A phenylalanine on a helix of the target, a thioesterase from Prosthecochloris, sits amid the site this antibody Fv faces, with leucines and charged residues around it. The structures and binding effects described here are all computed, and it would take experiments to confirm them.

Target sequence: MSSVADIPINKHLGITYREGTQSLHLPDDCRIRNYFGGVSFCAQFTLAEAASAQYLFDRLGMDLETDIPTLRNAVTKFHKPTEGESVAKLISLEHLFGEFQRILDDRRKIVTTAHVVVVSEAGVKALEAEFTWLVLRKENL

Starting antibody: VH: QVKLVESGGGVVQPGRSLRLSCEASGFTFRSGLMHWVRQAPGKGLEWVAVIRLPRGKKYYADSVKGRFTISRDNSKNTVFMQMDSLRAEDTAVYYCHRVDYDGGKLFDYWGQGTLVTVSS VL: DIQMTQSPSTLSASVGDRVTITCRASQSVFKGLAWYQQKAGKAPKLLIYKASILESGVPSRFSGSGSETDFTLTISSLQPDDVATYYCQQQFSPSGTFGQGTKVEIK

Predicted complex (target, then binder):
């Protein structure tokens, strides 16, 4: 698995990962539209959650061979309905790579928050979310 | 108190290999990061590789991926870099660089460097 | 890899001048930026980390500011001991890439 886009639910929604920008994208597909013709907030929330996890891998060095991530909390604000492709962008991460790795090494667990935004191609903010992850170091490591 | 000492540098022909060592003392080899950073003569600093001192992932600069391998031996408090298929552009002073965030404070140490010269 | 671009490449100023060096990241590194000083023939020395936190023993004339993609190192009153090459490094992600360096000289 090269990215969270390979996870079955994310693949089902058509979420793709672009290595050049390290970003996740959600196409505007009729199957994910709400009954008013806009992109469903549920699909965009799924994009945001996927992106928060991807940033743990890309920026913090989380590794499924050694680490177990568990989502503990999400706080979401929904803004405007949007159309067209959606992209998730990172607003902030609570920890630097070295901090994350040191805490995980020492305490074998860390709680960390990623703040993400989902925007349309036109730059309209669809939603903003903070995802709080618990990451555990596997027992026999 | 903390001391990093690089060794293994020398003069080699292109296509050959060298193994660098960085021996550490004055801290527990259980946590934090060890980097290799190089500096070509008269040039700037270039990050090369990093390893987590516990068991963990290794990362490499694109310019050395597939040719260089970082590793460690915790019983000897030593980090290594195996450098294969060396090229003239790999000529540099190689530093080991410890980066350790503890309680929000950065502990940052450098070795003295070891010279690698790749020439015909 | 995240690319770090420093400017200027070389800076010449008089003792007592205010000196400013900038560093731009190709993508956001938030506050994960460190500044190093390197004197000829020596290993680099940490000045500032997390964009603005001054390392112990570093003179208070050094300061850092910025976040995300744009960062500044400032020397409020340049001293002869500050003649060196200065590097930014991003420490946000695993690849700890450096800027190209800024050589500071005295006129």
């Amino acid at each position: 698995m090269s990215s969270v886009a390979d996870i079955p639910i994310n693949k089902h929604l058509g979420i793709t990962y672009r290595e050049g920008t390290q970003s996740l994208h959600l196409p505007d597909d009729c199957r994910i539209r709400n009954y008013f013709g806009g992109v469903s907030f549920c699909a965009q929330f799924t994009l945001a959650e996927a992106a928060s996890a991807q940033y743990l891998f890309d920026r913090l060095g989380m590794d499924l061979e050694t680490d177990i991530p568990t989502l503990r909390n999400a706080v979401t604000k929904f803004h405007k309905p949007t159309e067209g492709e959606s992209v998730a962008k990172l607003i902030s991460l609570e920890h630097l790579f070295g901090e994350f790795q040191r805490i995980l090494d020492d305490r074998r667990k860390i709680v960390t928050t990623a703040h993400v935004v989902v925007v349309s191609e036109a730059g309209v903010k669809a939603l903003e979310a903070e995802f709080t992850w618990l990451v555990l170091r596997k027992e026999n490591l | 108190q903390v001391k990093l000492v690089e060794s293994g540098g020398g003069v080699v022909q292109p296509g050959r290999s060298l193994r660098l060592s960085c021996e550490a003392s004055g801290f527990t080899f259980r946590s934090g990061l060890m980097h290799w950073v190089r500096q070509a003569p008269g040039k700037g600093l270039e990050w090369v590789a990093v390893i987590r001192l516990p068991r963990g992932k290794k990362y490499y600069a694109d310019s050395v991926k597939g040719r260089f391998t970082i590793s460690r031996d915790n019983s000897k408090n030593t980090v290594f870099m195996q450098m294969d298929s060396l090229r003239a552009e790999d000529t540099a002073v190689y530093y080991c660089h410890r980066v350790d965030y503890d309680g929000g404070k950065l502990f940052d140490y450098w070795g003295q460097g070891t010279l690698v010269t790749v020439s015909s | 890899d995240i690319q770090m671009t420093q400017s200027p490449s070389t800076l010449s100023a008089s003792v007592g001048d205010r000196v400013t060096i900038t560093c731009r990241a190709s993508q956001s590194v938030f506050k994960g930026l460190a500044w190093y000083q390197q004197k000829a023939g020596k290993a680099p020395k940490l000045l500032i980390y997390k964009a603005s936190i001054l390392e112990s023993g570093v003179p208070s004339r050094f300061s850092g500011s910025g976040s995300e993609t744009d960062f500044t190192l400032t020397i409020s009153s340049l001293q002869p001991d500050d003649v060196a090459t200065y590097y930014c490094q991003q420490q946000f992600s695993p690849s700890g890439t450096f800027g190209q360096g800024t050589k500071v000289e005295i006129k």

Numbering is sequential along each chain and follows no antibody scheme. Antibody residues are marked VH or VL, and unmarked residues, such as that phenylalanine, F97, belong to the target. Each mutant is made from, and compared with, the baseline, meaning the best design so far.

VL S93, in CDR-L3, rests against the target's R59, so what does the bulkier VL S93Y do? It is predicted to destabilize the complex and is dropped. The ring may lack room, but the mutant has no reliable modelled structure to show this.

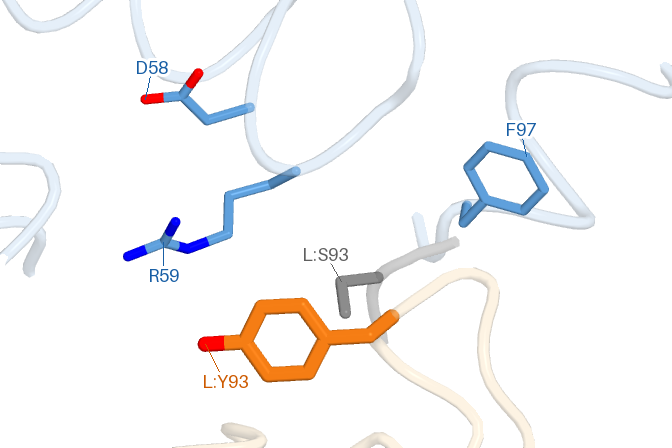
VL S93Y is shown with target D58, R59 and F97, with the old side chain gray, the new one orange and target residues blue. Dashes in these pictures mark polar contacts in a single prediction; only those that persist from model to model count as bonds in the text.

What about VH Y101E, which puts an acid in place of a CDR-H3 ring lying against L96, G98 and E99? This mutant comes out behind in the prediction. Its placement is uncertain, but glutamate plausibly gives up packing while bringing a negative charge near E99.

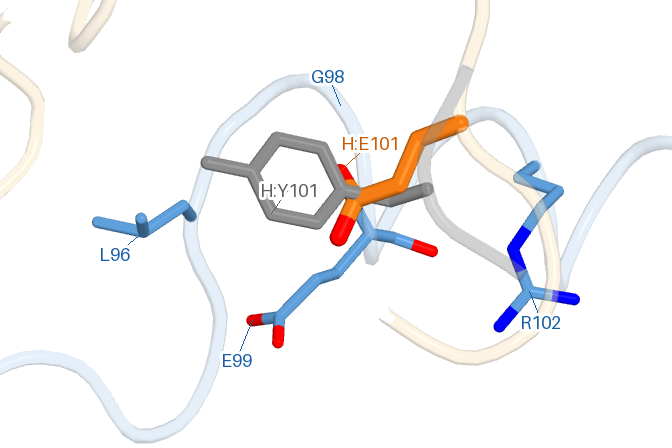
VH Y101E is shown with target L96, G98, E99 and R102.

In CDR-H2, VH P54 touches D105. How does VH P54K fare? It is predicted to stabilize the complex and joins the baseline. The lysine still touches D105, while VL F92 gains contact with L96 and VH Y101 loses G98. No new salt bridge appears, so the benefit may come from looser attraction to the acid or a freer loop backbone.

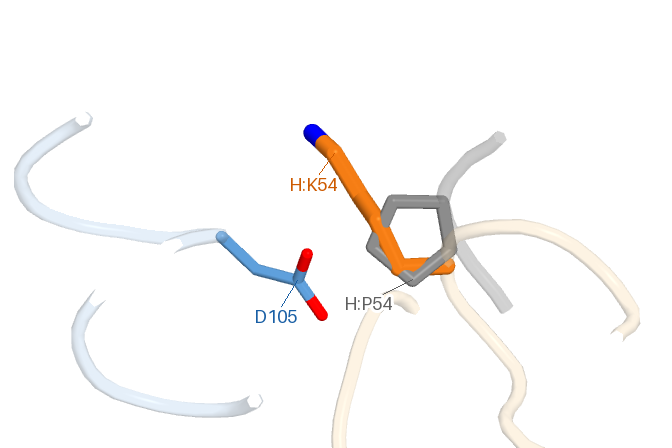
VH P54K is shown beside target D105.

VH D100, in CDR-H3, lies against R102 and forms a salt bridge with it. Does VH D100E, which keeps the charge, make a difference? It comes out far behind in the prediction, with no dependable structure. Glutamate is only one carbon longer, which suggests that this pairing depends on reach as well as charge.

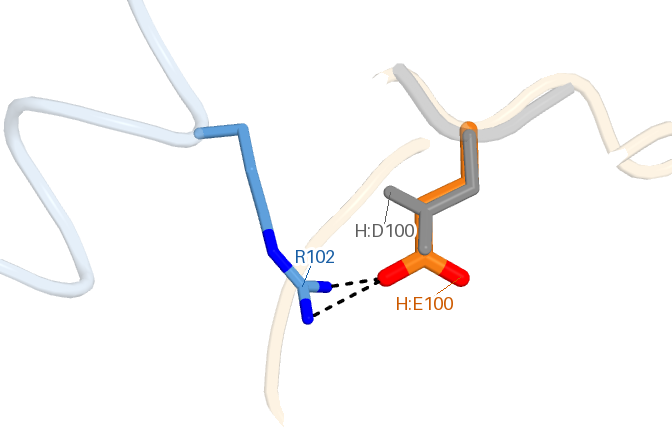
VH D100E is shown beside target R102.

VL K50, in CDR-L2, forms a salt bridge with E99. What happens with the nonpolar VL K50V? It is predicted to destabilize the complex greatly. The new contacts are unresolved, but valine cannot form that bridge, a likely source of the loss.

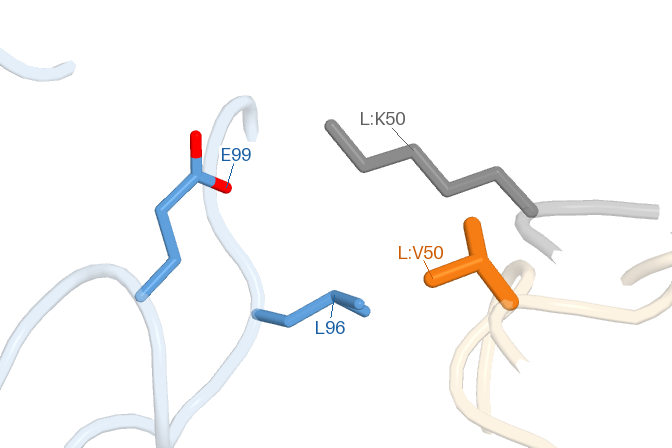
VL K50V is shown with target L96 and E99.

And if VL K50D instead reverses the charge facing E99? The prediction puts this mutant far behind too, again without a settled structure. An aspartate would be expected to repel E99, and together the two substitutions argue for a positive charge here. The lysine stays.

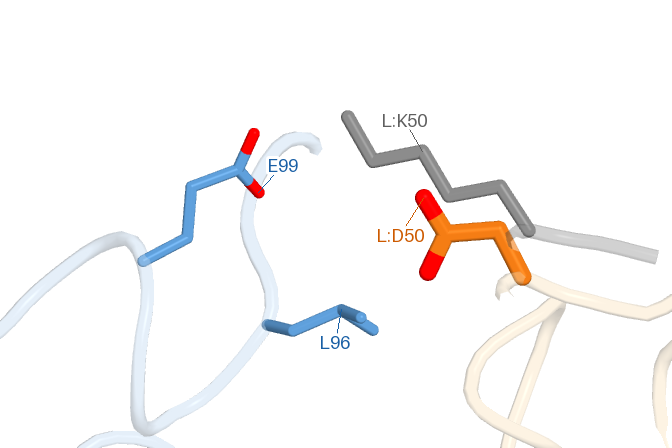
VL K50D is shown with target L96 and E99.

VH R52, in CDR-H2, touches and hydrogen bonds to Q101, forms a salt bridge with D105 and lies near the positive R137. What does VH R52I do? It is predicted to stabilize the complex greatly and is carried forward. Isoleucine nestles against F97 and Q101, while VH R55 gains hydrogen bonds to T66 and the G61 backbone, plus contact with R137. Nonpolar packing, relief of repulsion and the neighbour's new contacts probably outweigh the lost polar bonds.

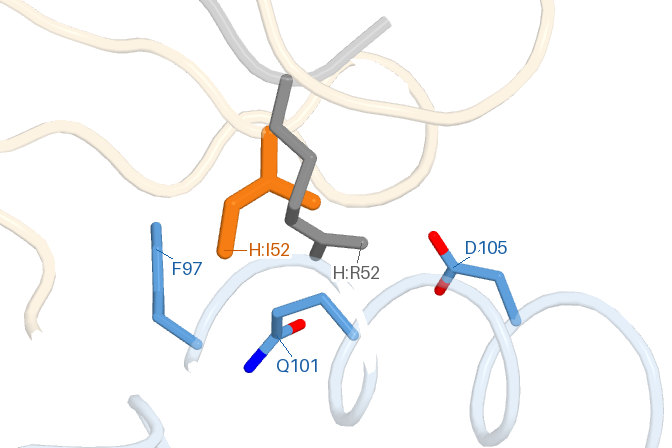
VH R52I is shown with target F97, Q101 and D105.

VH Y59, also in CDR-H2, leans on F97. How does the smaller, polar VH Y59N compare? It comes out far behind in the prediction. Asparagine makes no lasting target contact, and VH K57 loses a salt bridge with D63. VH K54 and VH K57 gain hydrogen bonds to the target backbone, but these apparently cannot make up for the ring's packing against F97.

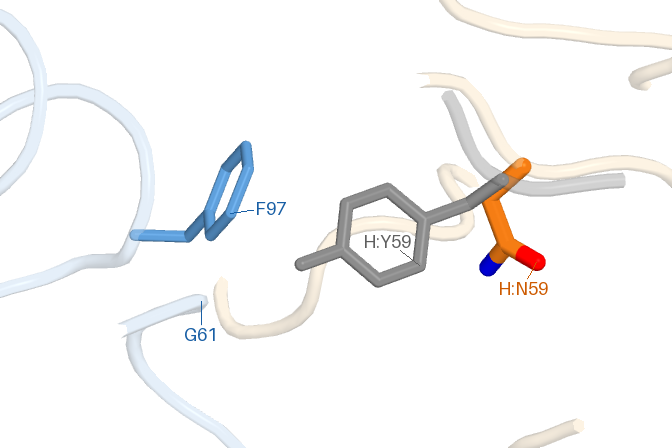
VH Y59N is shown with target G61 and F97.

VH G32, in CDR-H1, only grazes R102 and D105, and VL S93 now just brushes R59 and F97. What comes of combining VH G32R with VL S93P? The pair is predicted to destabilize the complex greatly and yields no trustworthy structure. Arginine could crowd or repel R102, and proline could distort its loop, but their effects cannot be separated.

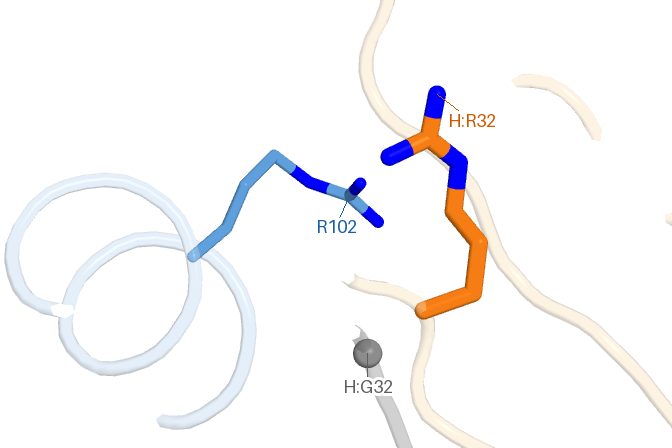
VH G32R is shown beside target R102.

VH S31, in CDR-H1, touches R102 and hydrogen bonds to it. What if VH S31A removes its hydroxyl? The prediction is about level, and serine stays. Alanine keeps the contact without the hydrogen bond, suggesting that this bond adds little, perhaps because water can serve as well.

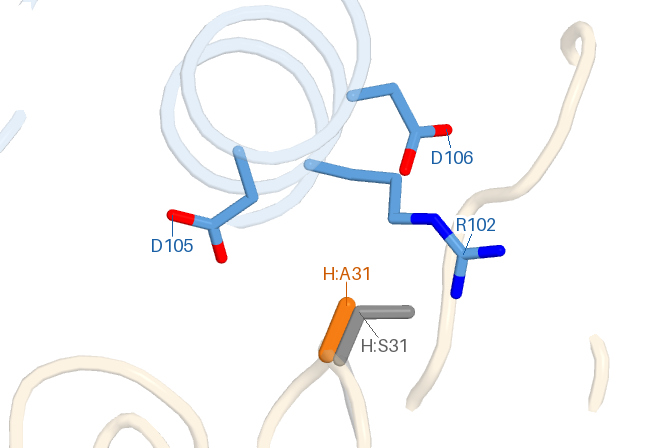
VH S31A is shown with target R102, D105 and D106.

VH L33, in CDR-H1, and VH Y59 both press against F97. What follows from enlarging them with VH L33F and VH Y59W? The mutant falls far behind in the prediction. Both rings touch F97, with the phenylalanine also reaching G98 and Q101 and the tryptophan reaching G61. VH R55 loses its hydrogen bond to the G61 backbone as VH K54 gains one to the D105 backbone. The bulk may upset a close fit, though neither mutation can be blamed alone.

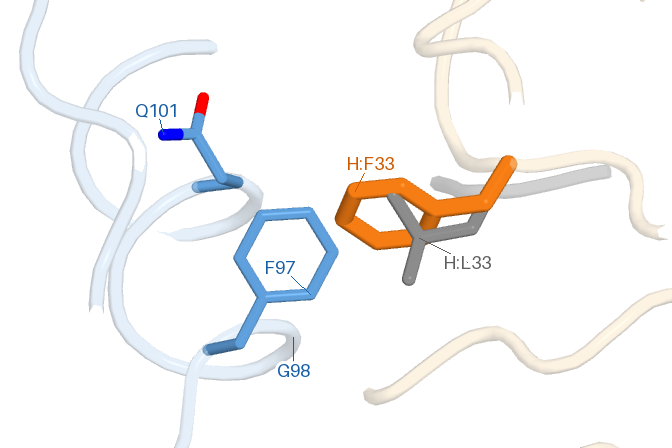
VH L33F is shown with target F97, G98 and Q101.

With VH I52 resting on F97 and Q101, how does the more polar VH I52H fare? It is predicted to destabilize the complex. Histidine hydrogen bonds to Q101 and D105 but leaves F97, and losses elsewhere include the salt bridge from VH K57 to D63. Arginine and histidine both make polar bonds here and both trail isoleucine, so nonpolar contact with F97 seems to matter more.

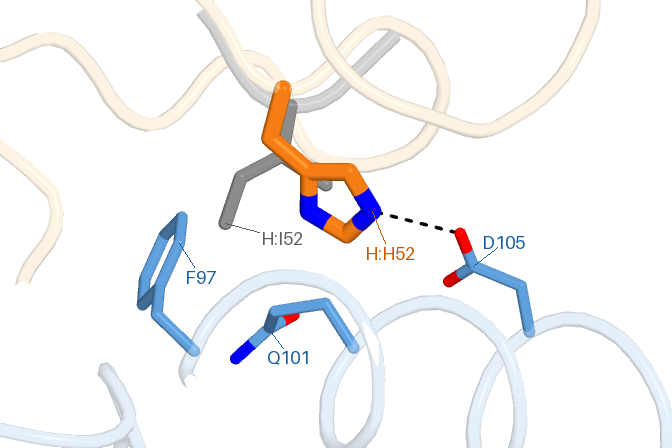
VH I52H is shown with target F97, Q101 and D105.

VH D102, in CDR-H3, forms a salt bridge with R102 but sits near the acidic D106, while VL F30, in CDR-L1, touches S92. What do VH D102Y and VL F30S do together? They come out far ahead in the prediction, and both enter the baseline. Tyrosine lies against R102, and serine keeps S92 while hydrogen bonding to the L93 backbone. VL S28 gains a hydrogen bond to the I91 backbone, and VH R55 trades its G61 bond for a salt bridge with D105. Less repulsion from D106 and a closer fit along the target's strand may both help, but the credit cannot be divided.

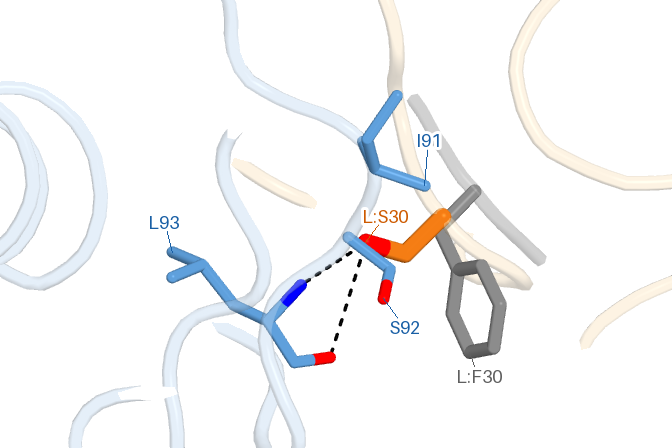
VL F30S is shown with target I91, S92 and L93.

VH R55, in CDR-H2, now bonds with Q101 and D105 while lying near R137, and VL S30 meets S92 and the L93 backbone. What is the effect of VH R55D with VL S30M? Together they are predicted to destabilize the complex greatly. No clear structure emerges, but aspartate could repel D105 and methionine lacks serine's hydroxyl, so either might be responsible.

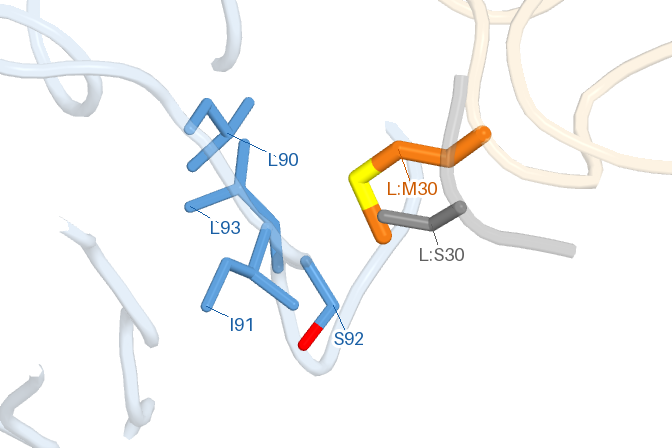
VL S30M is shown with target L90, I91, S92 and L93.

VL F92, in CDR-L3, contacts R59, L90 and L93, and its backbone hydrogen bonds to that of F97. What does the added hydroxyl of VL F92Y bring? The mutant comes out behind in the prediction. Tyrosine touches L90, L93 and L96 and bonds to the L93 backbone, but gives up R59 and the F97 bond. VL S30 loses its own bond to L93, although VL S28 gains one to R59. The hydroxyl seems to disrupt an existing network.

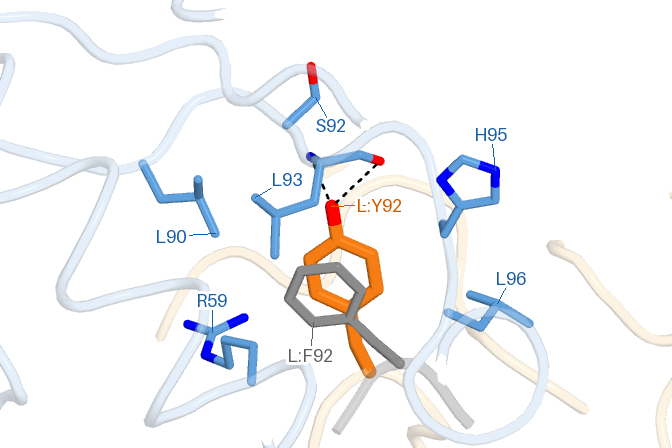
VL F92Y is shown with target R59, L90, S92, L93, H95 and L96.

What if VH R55D, replacing the partner of Q101 and D105, is paired with VH Y59R, replacing a ring against F97? The prediction leaves this mutant far behind. Neither new residue holds a steady target contact, and VH L33, VH I52 and VH K57 lose G98, Q101 and D63, respectively. The CDR-H2 side of the interface appears to loosen, through either mutation or both.

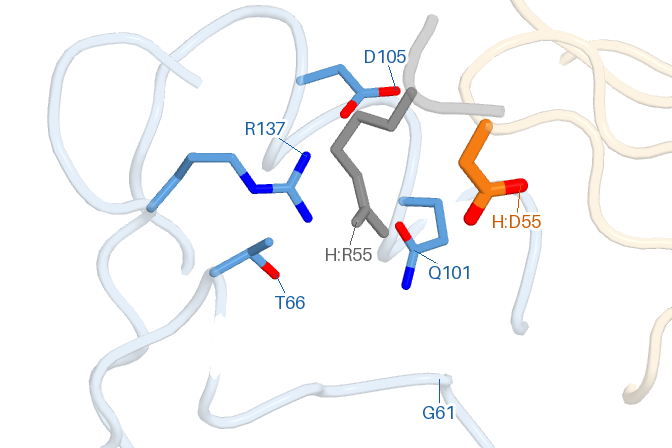
VH R55D is shown with target G61, T66, Q101, D105 and R137.

VH G32 hardly reaches R102, whereas VL F92 meets R59, L90, L93 and the F97 backbone. How does VH G32A with VL F92M compare? Predicted stability is essentially unchanged, so the baseline stands. Alanine still only grazes R102, and methionine preserves the ring's contacts and the backbone bond while adding L96. VH S31 loses its packing against R102, and VH R55 its salt bridge. A flexible nonpolar side chain may be able to replace the ring, though the two mutations could be offsetting each other.

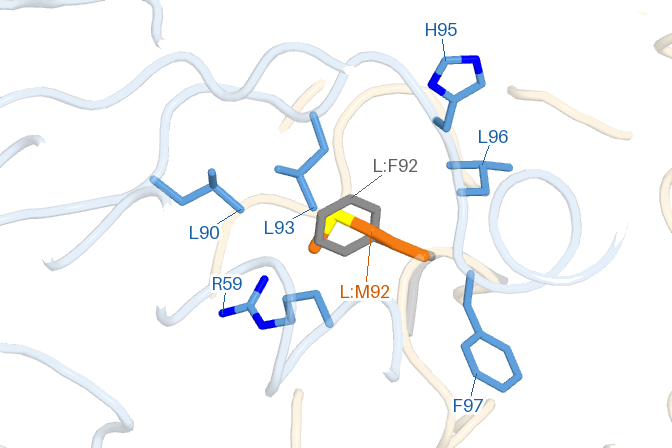
VL F92M is shown with target R59, L90, L93, H95, L96 and F97.

The best design overall carries VH R52I, VH P54K, VH D102Y and VL F30S. It comes out far ahead of the starting antibody in the prediction, and its interface is modelled with confidence.

Final antibody: VH: QVKLVESGGGVVQPGRSLRLSCEASGFTFRSGLMHWVRQAPGKGLEWVAVIILKRGKKYYADSVKGRFTISRDNSKNTVFMQMDSLRAEDTAVYYCHRVDYYGGKLFDYWGQGTLVTVSS VL: DIQMTQSPSTLSASVGDRVTITCRASQSVSKGLAWYQQKAGKAPKLLIYKASILESGVPSRFSGSGSETDFTLTISSLQPDDVATYYCQQQFSPSGTFGQGTKVEIK

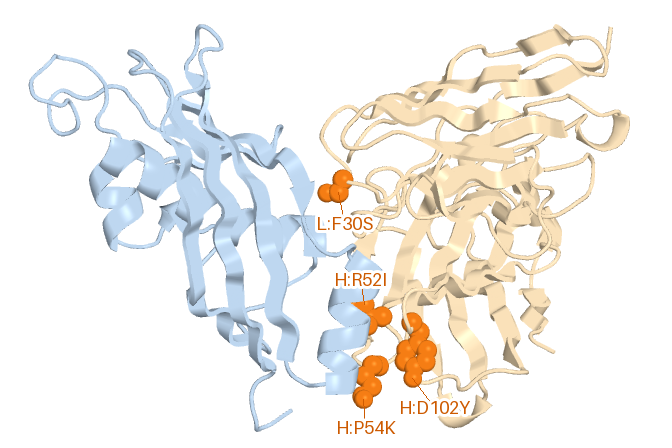
The whole final complex is shown with the target pale blue, the antibody pale orange and the side chains that differ from the start as orange spheres.

Against this target, the predictions favor a fitted, largely nonpolar cradle for F97, built from VH L33, VH I52, VH Y59 and VL P94. Beside it, they favor a nonpolar side chain at VL position 92 that covers L90 and L93 and preserves the backbone bond to F97. Around this core they favor matched charges, particularly the short acid VH D100 for R102 and VL K50 for E99, along with VH K54 and probably VH R55 near D105. Tyrosine at VH position 102 and serine at VL position 30 are favored as a pair, while VH position 31 accepts serine or alanine.

The predictions argue against polar replacements for VH I52, an acid in place of VH Y101, lengthening VH D100, removing the positive charge of VL K50 and putting tyrosine at VL position 92 or 93. They also disfavor losing the ring of VH Y59, or enlarging it together with VH L33. Around F97, the modelled complex gains more from nonpolar side chains that fit than from extra bulk or extra hydrogen bonds.